User: How can an antibody grip a surface where charged and hydrophobic side chains lie side by side? The target is lipoprotein LpqN from Actinomyces, possibly a single domain of it, and the binder is an antibody Fv.

Target sequence: MTPRPNPDLPQEFAGTAVTVSAPAGWVQVDPASIPGAPGAETAPGGAGYVDLICAEQPEVPRFAENCVITVAELPAGTSAEDWLRDSTTQLMNSIPGFQLIDISEWEPVGPGLLRSGVYIQDTVSVTALQWTWVSETSRRGLTATFSCPTRDCGTAVERFLAMIVTLEEI

Starting design: VH: QVQLQESGPGLVKPSQTLSLTCSFSGFSLTTSFNGVGWIRQPSGKGLEWLAHIKSSGSTNYNPSLKSRLTISKDTSKNQVSLKITSVTAADTAVYFCAHLGPITMDFDYWGQGTLVTVSS VL: DIQMTQSTSSLSASVGDRVTITCRASQSINLELNWYQQKPGKAVKLLIYYFVLLRSGVPSRFSGSGSGTDYTLTISSLQQEDFATYFCQQYRSLPLTFGQGTKLEIK

In silico complex, binder last:
């Protein structure tokens, strides 16, 4: 399943579990170098971790568009559908003030959800699009959270859609 | 657009098997995230979930009726069937089929319902 | 089984009123609740999914709220077309269960 080259996404970033293509000027960020990274945290005895972070580098101070990809192993005996249902409540609990706007079922990658919502960070309204799905082969739940300033979401959403289709599990 | 329509016998005698068919359009039970459920409503009463079937073939039954219920799908005909064995007067109700989001577990499109009366 | 209780079976209000309909679960349902509207002679309609999300096409005067075991459907300014019976439904666990319904009558 090799994605077609996208000239707007000339870079490829890799974590330990996933790869994703990204726009020129974006950089990969080491999750270990950022205490309390957004999206998810790795805790002692926890089931999940942040595999990959990438973000734009604006030349002026502003909220940087970013992508955070997390990986979790499904608990034994948990169906993909049950894991996905529980993940919505996990999102609602993990971002203070998060206003969920929509949940839709994602195709064609198998069982998955696309969630959208907004929250305020400092004085900026942030729009988040979150793809969450289960890889039946690896029995892992994967979550890609894309964030942008809400006023930019018209163009940013098209970029995020282009990025998510390039995502591959290693 | 999603549409569902129930069909059934109208009148069934006690101890017989009630067979219901849900015919639908606007979605498929082959390759997408879809399900179909059956819900019934006795006259003047609330709604009772009976069973549902998902595109995967996975089925779930209300345990209060589980031994009497069978749900199945015919994906080539866009139909889902429900059978209820050994019916009694307590099974008299309007029967609805509805589209089910299999992860969000919401019944977002319903048929108009079909009345089934169990009487000798 | 999780039982859903709508303590008010019938409720009368005037056009323009703010109306609240409550639903209580016998145990925590972790926000996994839907609201439906049923009018005589018409198909049942989903209004709200995941306790707060308005289905496309549902008027913005409808809203949901709640947590744990207690959930509320609110109609901010009642309209004549809102005469109906309203049901909550949990999906935290099987069997899927509905409240017994609250019939809203417009004076």
């Amino acid at each position: 399943m090799t994605p077609r080259p996208n000239p707007d996404l000339p870079q490829e970033f890799a974590g330990t579990a996933v790869t994703v293509s990204a726009p020129a000027g974006w950089v990969q960020v080491d999750p270990a170098s950022i205490p309390g990274a957004p999206g998810a945290e790795t805790a002692p005895g926890g089931a999940g971790y942040v595999d990959l972070i990438c973000a734009e580098q604006p030349e002026v101070p502003r909220f940087a568009e970013n992508c955070v990809i997390t990986v979790a192993e499904l608990p034994a005996g948990t169906s993909a559908e049950d894991w996905l249902r529980d993940s919505t409540t996990q999102l609602m609990n993990s971002i203070p003030g998060f206003q969920l706007i929509d949940i839709s079922e994602w195709e064609p990658v198998g069982p998955g959800l696309l969630r959208s919502g907004v929250y305020i960070q400092d004085t900026v309204s942030v729009t988040a699009l979150q793809w969450t799905w289960v890889s039946e082969t690896s029995r892992r739940g994967l979550t890609a959270t894309f964030s942008c300033p809400t006023r930019d979401c018209g163009t940013a959403v098209e970029r995020f859609l282009a990025m998510i289709v390039t995502l591959e599990e290693i | 657009q999603v549409q569902l329509q129930e069909s059934g016998p109208g009148l069934v005698k006690p101890s017989q098997t009630l067979s219901l068919t849900c015919s639908f359009s606007g979605f498929s039970l082959t390759t997408s995230f879809n399900g179909v459920g059956w819900i019934r409503q006795p006259s003047g009463k609330g709604l009772e979930w009976l069973a549902h079937i998902k595109s995967s073939g996975s089925t779930n039954y209300n345990p209060s009726l589980k031994s009497r219920l069978t749900i199945s799908k015919d994906t080539s005909k866009n139909q889902v069937s429900l059978k209820i064995t050994s019916v009694t007067a307590a099974d008299t109700a309007v029967y609805f089929c509805a589209h089910l989001g299999p992860i969000t577990m919401d019944f977002d499109y319903w048929g108009q319902g079909t009345l089934v009366t169990v009487s000798s | 089984d999780i039982q859903m209780t709508q303590s008010t079976s019938s409720l009368s209000a005037s056009v323009g009123d703010r109306v609240t309909i409550t639903c209580r679960a016998s145990q925590s349902i972790n926000l996994e609740l839907n609201w439906y509207q049923q009018k005589p002679g018409k198909a049942v309609k989903l209004l709200i999914y995941y306790f707060v999300l308005l289905r496309s096409g549902v008027p913005s005067r409808f809203s949901g709220s709640g947590s744990g075991t207690d959930y509320t459907l609110t109609i901010s300014s009642l309209q004549q077309e809102d005469f109906a019976t309203y049901f909550c439904q949990q999906y935290r666990s099987l069997p899927l269960t509905f409240g017994q319904g609250t019939k809203l009558e417009i004076k």

Advisor: The site spans a helix, strands and a loop. Covering its hydrocarbon is generally favorable, but covering its mostly acidic charges costs them water unless the binder supplies polar partners. All structures and outcomes here are computed, not measured. HC and LC mark the binder's heavy and light chains, numbered sequentially rather than by an antibody scheme.

User: What does LC R92->T do in CDR-L3?

Advisor: It scores below the starting design. Neither has a reliable pose on the target, so contacts cannot explain the difference.

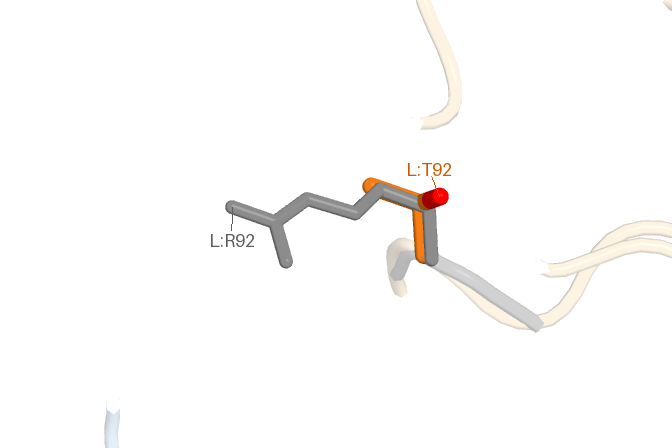
LC R92->T, with the old binder laid onto the new pose, the old side chain gray and the new orange; target residues, blue in close-ups, are too distant to appear. Here and below, any dashes link polar atoms that lie close in one sampled model; some don't hold up in repeat predictions, and the text doesn't count them.

User: And HC F33->Y/LC Y50->I/LC Y91->D?

Advisor: Predicted affinity falls. Aromatic residues change in CDR-H1, CDR-L2 and CDR-L3 at once, and with no dependable pose, none can be singled out.

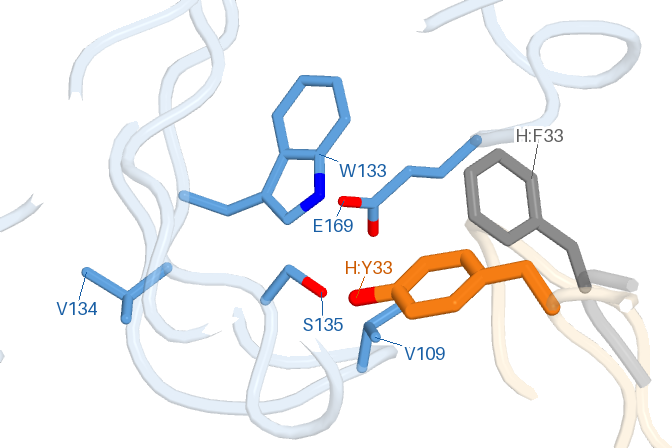
HC F33->Y, with the old binder laid onto the new pose, near target V109, W133 and E169.

User: What about HC T31->S/HC F33->S/LC E32->N?

Advisor: This variant underperforms the start in silico. It shrinks side chains in CDR-H1 and removes a charge from CDR-L1, but its placement is too uncertain to interpret.

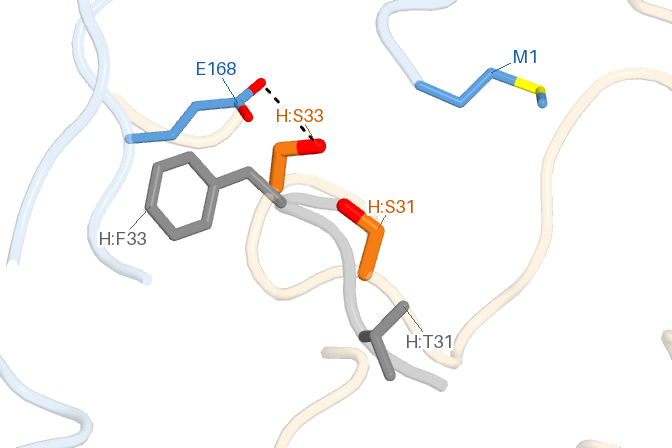
HC T31->S/HC F33->S, with the old binder laid onto the new pose, near target M1 and E168.

User: How does HC F33->N/HC K54->R/LC Y50->T fare?

Advisor: It scores below the start. Small polar groups replace the rings while CDR-H2 keeps its positive charge. The binding geometry remains unresolved.

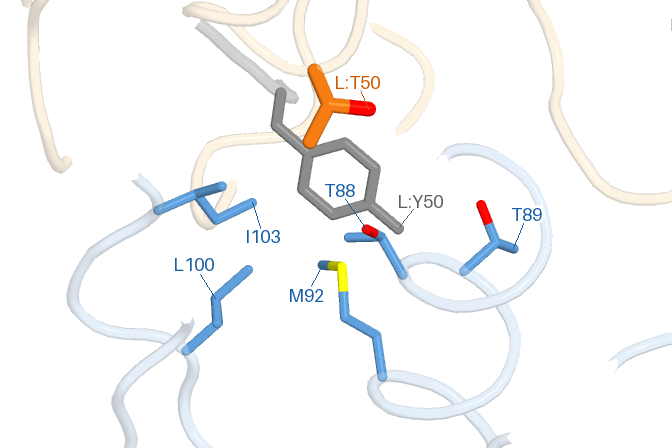
LC Y50->T with target T88, T89, M92, L100 and I103.

User: And HC K54->H alone?

Advisor: Predicted affinity drops. Histidine is shorter than lysine and mostly neutral, but without a trustworthy pose neither property can be tied to a contact.

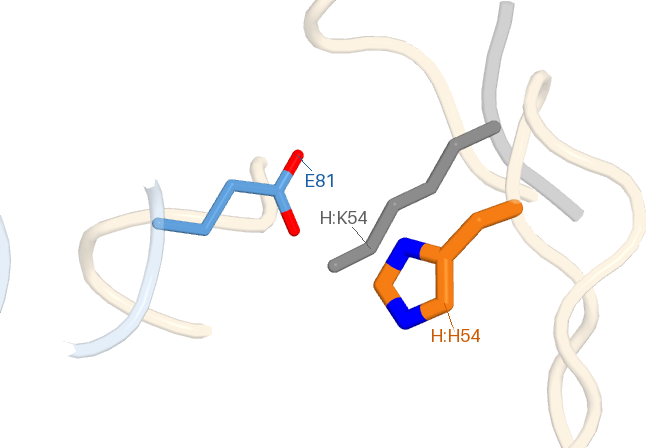
HC K54->H beside target E81.

User: What comes of HC F33->Y/HC I103->L/LC Y49->F?

Advisor: The variant underperforms in silico. These are conservative replacements in CDR-H1, CDR-H3 and the LC framework, and no settled pose shows which matters.

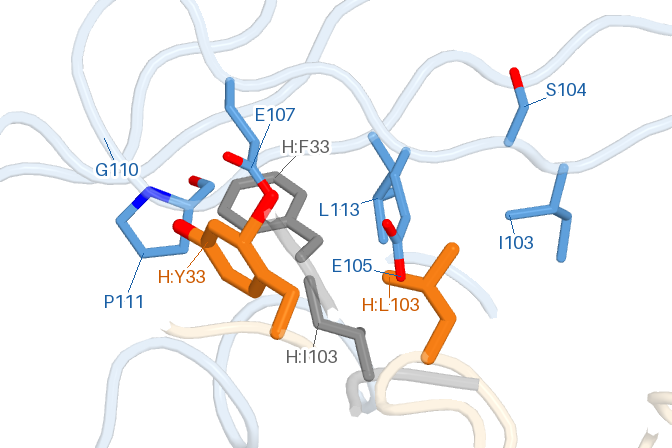
HC F33->Y/HC I103->L with target residues including E105, E107, P111 and L113.

User: What about HC S32->D/HC P102->M/LC L53->S?

Advisor: It scores below the start, which remains the best design so far. CDR-H1 gains an acid, CDR-H3 loses a rigid proline and CDR-L2 loses a hydrophobic group, but the uncertain pose leaves the cause open.

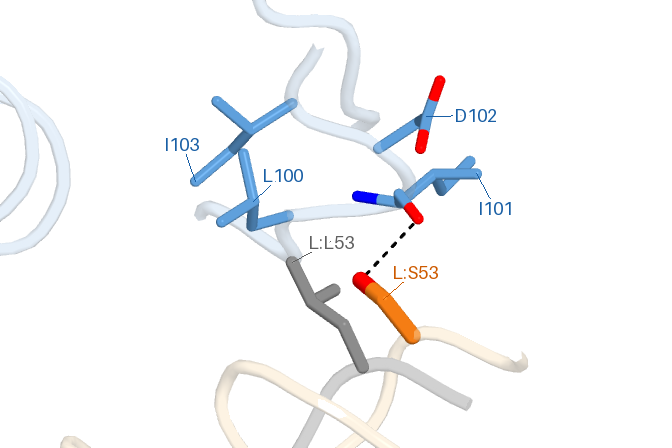
LC L53->S with target L100, I101, D102 and I103.

User: What does HC T104->L do in CDR-H3?

Advisor: Predicted affinity rises sharply, and this becomes the best design so far. With threonine there is no reliable pose. Leucine rests against target I103, E105 and L113, all strand residues, and its backbone hydrogen-bonds to target E105. The likely reason is that a longer, nonpolar side chain covers this patch better than a short one bearing a hydroxyl. Even glutamate offers hydrocarbon along its stem. HC L104 is carried forward.

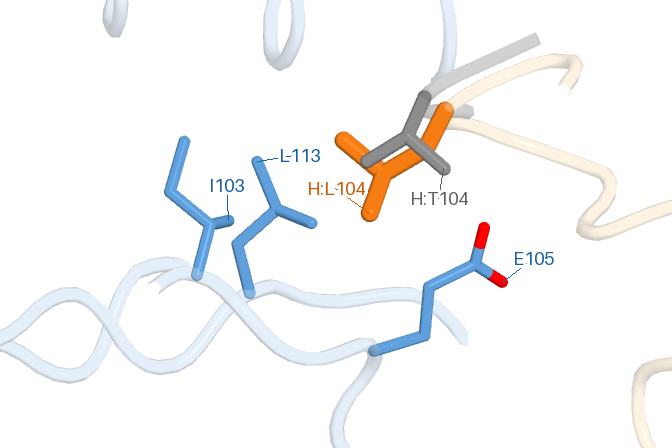
HC T104->L with target I103, E105 and L113.

User: On that background, what about LC N30->M?

Advisor: Predicted affinity is essentially unchanged, so asparagine stays. Either residue at this CDR-L1 position hydrogen-bonds to target T89 through its backbone, which may explain why the swap matters little.

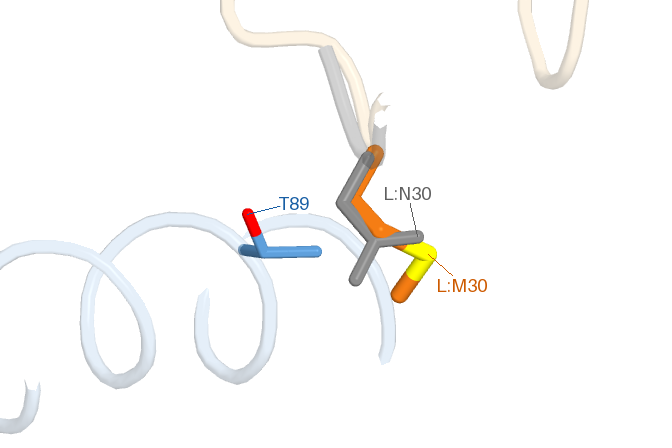
LC N30->M beside target T89.

User: And LC Y91->F?

Advisor: The modelled interface deteriorates. Both rings lie against target R85 in the helix, but elsewhere HC L104 loses its packing with target E105, and LC Y50 with target M92. Removing the hydroxyl may shift how the Fv sits, though the local contact does not explain the result.

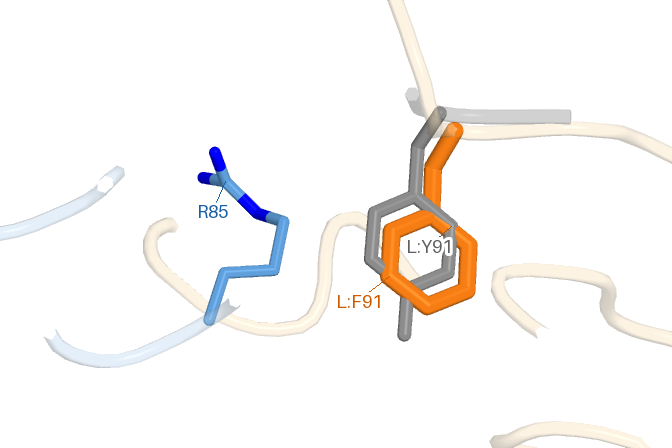
LC Y91->F beside target R85.

User: How does LC R92->N compare?

Advisor: It scores below the best design so far. Arginine forms a salt bridge with target D86 on the helix, whereas asparagine finds no lasting partner. It apparently lacks the reach and charge to engage that carboxylate.

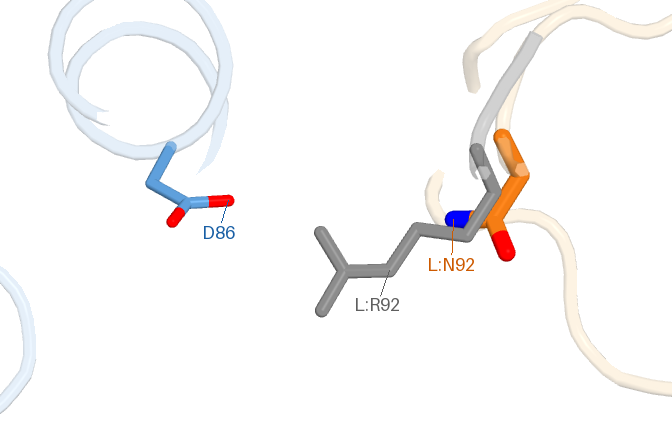
LC R92->N beside target D86.

User: What happens with HC S32->G/HC G101->L/HC I103->F?

Advisor: Predicted affinity falls steeply, and the pose becomes unreliable. Beforehand, HC S32 only grazes target E107, and HC G101 target E105. HC I103, however, nestles among target L84, E105, P111, G112 and L113, with backbone hydrogen bonds to target R85 and E105. A phenyl ring may fit poorly there, or replacing glycine may distort CDR-H3. This variant cannot separate those possibilities.

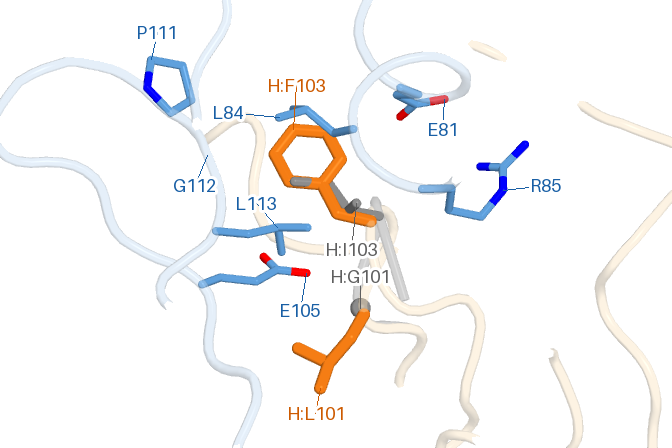
HC G101->L/HC I103->F with target residues including L84, R85, E105 and L113.

User: What about HC L104->Q?

Advisor: It underperforms in silico. Glutamine still touches target I103 but gives up leucine's packing with target E105 and L113 and the backbone bond to E105. Next door, HC I103 gains packing with target R85 while losing its hold on target E105 and G112. A polar tip seems to seat this part of the loop less well than leucine does.

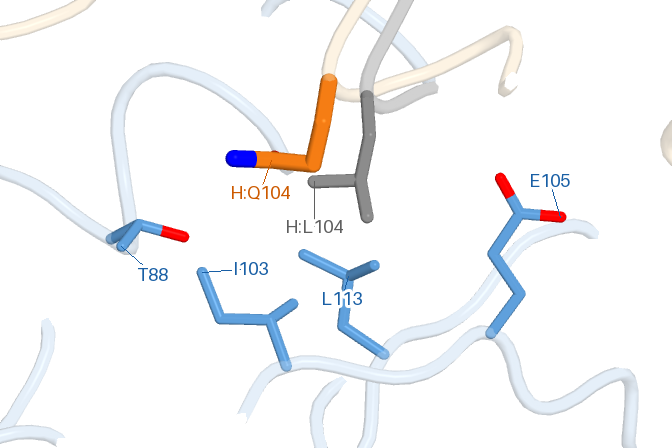
HC L104->Q with target T88, I103, E105 and L113.

User: And HC I103->N?

Advisor: The modelled interface deteriorates severely, leaving no dependable pose. This replacement isolates the position. Asparagine is close to isoleucine in size, so the probable trouble is putting an amide among nonpolar neighbors such as target L84, P111 and L113.

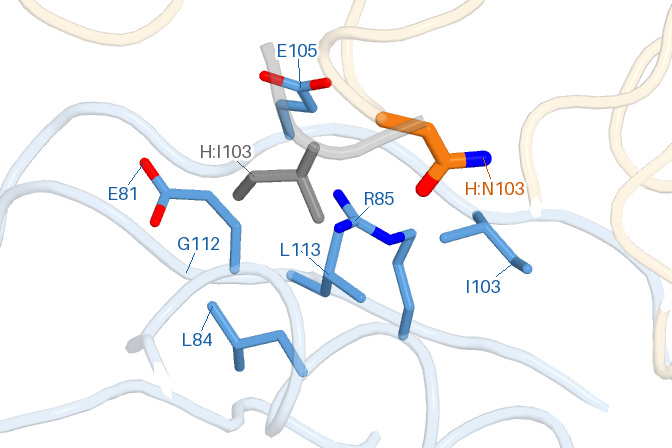
HC I103->N, laid onto the earlier design's pose, with target residues including L84, R85, E105 and L113.

User: How does HC P102->A/LC Y49->F/LC Y50->K do?

Advisor: It scores far below the best design so far and cannot be placed with confidence. HC P102 only brushes the target, but the tyrosines are well engaged. LC Y49 hydrogen-bonds to target D102 and to the backbone of target I103, against which it also packs. LC Y50 lies on target T88, M92, L100 and I103 and hydrogen-bonds to target T89. Losing the first tyrosine's hydroxyl and the second's ring plausibly hurts, although proline may also help shape CDR-H3.

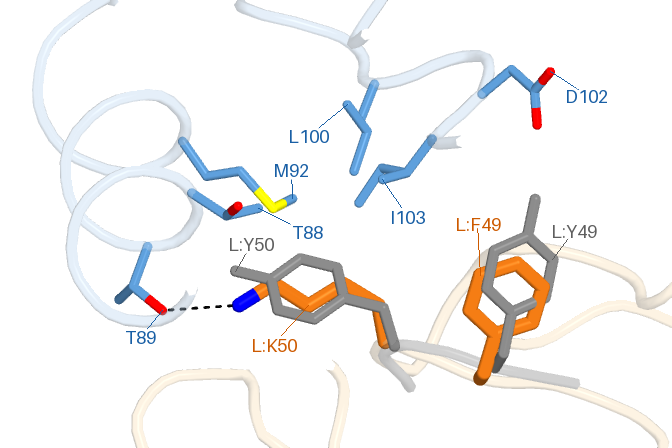
LC Y49->F/LC Y50->K with target T88, T89, M92, L100, D102 and I103.

User: What about HC F33->W/HC L104->K/LC Y49->Q?

Advisor: Predicted affinity falls a long way. Tryptophan keeps phenylalanine's packing with target E107 and P111 and hydrogen-bonds to E107, but loses target E81. Lysine touches target I103 and bonds to its backbone, yet abandons target E105 and L113. Glutamine keeps none of LC Y49's contacts, and HC I103 lets go of target E105 and G112. The CDR-H3 losses resemble those with HC L104->Q, but the blame cannot be assigned to one replacement.

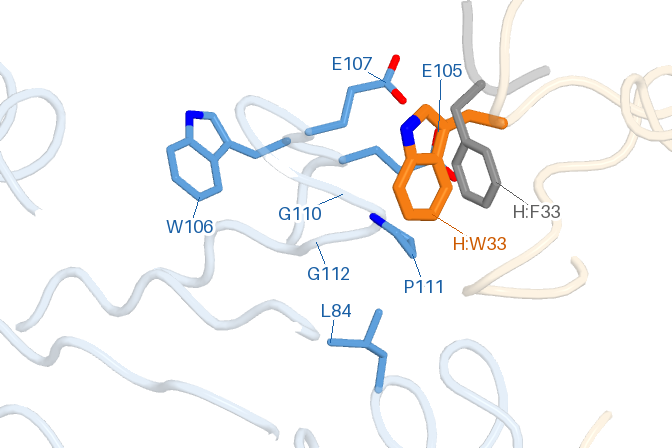
HC F33->W with target residues including E105, W106, E107 and P111.

User: And HC F33->S/HC M105->R/LC Y91->A?

Advisor: This variant outperforms the best design so far in silico and takes its place. Serine gives up the ring's packing with target E81, E107 and P111 but keeps the backbone bond to E107, and neighboring HC S32 now hydrogen-bonds to that glutamate too. In CDR-H3, arginine lies against target R85, which methionine only skims, despite their like charges. Alanine largely withdraws from target R85, while LC E32 gains a salt bridge to it. LC Y50 loses its contact with target M92.

The smaller side chains may make room for polar pairings that outweigh the lost packing, but no replacement earns the credit alone. HC F33->S also appears in an earlier variant that scores below the start, so context probably matters.

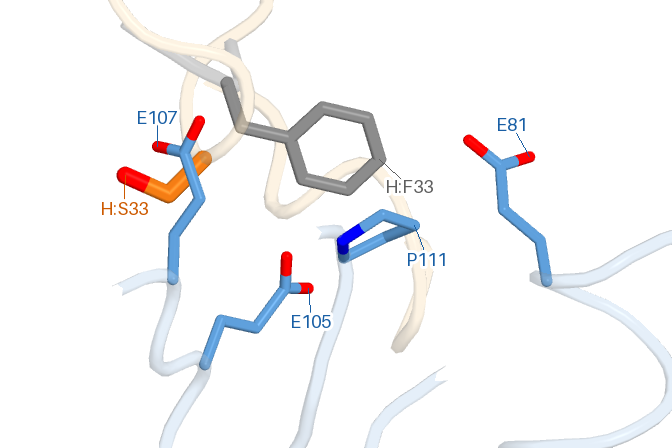
HC F33->S with target E81, E105, E107 and P111.

User: Which design ranks highest overall?

Advisor: That one, which differs from the start by HC F33->S/HC T104->L/HC M105->R/LC Y91->A. It scores far above the start, and its predicted interface is moderately confident.

Final design: VH: QVQLQESGPGLVKPSQTLSLTCSFSGFSLTTSSNGVGWIRQPSGKGLEWLAHIKSSGSTNYNPSLKSRLTISKDTSKNQVSLKITSVTAADTAVYFCAHLGPILRDFDYWGQGTLVTVSS VL: DIQMTQSTSSLSASVGDRVTITCRASQSINLELNWYQQKPGKAVKLLIYYFVLLRSGVPSRFSGSGSGTDYTLTISSLQQEDFATYFCQQARSLPLTFGQGTKLEIK

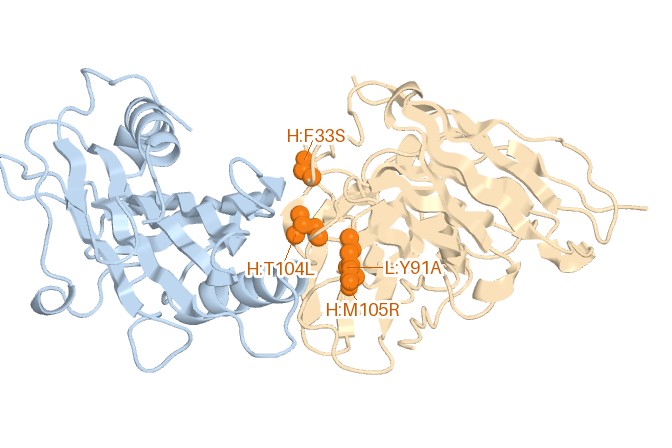
The whole final complex, with the target pale blue, the binder pale orange and the side chains that differ from the start as orange spheres.

User: What does this target want from a binder?

Advisor: The predictions favor an aliphatic CDR-H3 tip, with isoleucine at HC 103 and leucine at HC 104. These cover the patch around target L84, I103 and L113 while their backbone bonds to target E105. Alongside, LC Y49, Y50 and L53 cover the target strand from L100 to I103, with the tyrosines hydrogen-bonding to target D102 and T89. Support for those LC residues comes from contacts and combined replacements only.

Around this core, the best model mostly pairs opposite charges: LC R92 with target D86, HC K54 with target E81, and LC E32 with target R85. Serines at HC 32 and 33 engage target E107, although HC S33, HC R105 and LC A91 are supported only as a set.

The predictions argue against polar side chains at HC 103 or 104, against giving up the long positive side chains at LC 92 or HC 54, and, less directly, against replacing the tyrosines at LC 49 and 50 or crowding CDR-H3 at HC 101 and 103.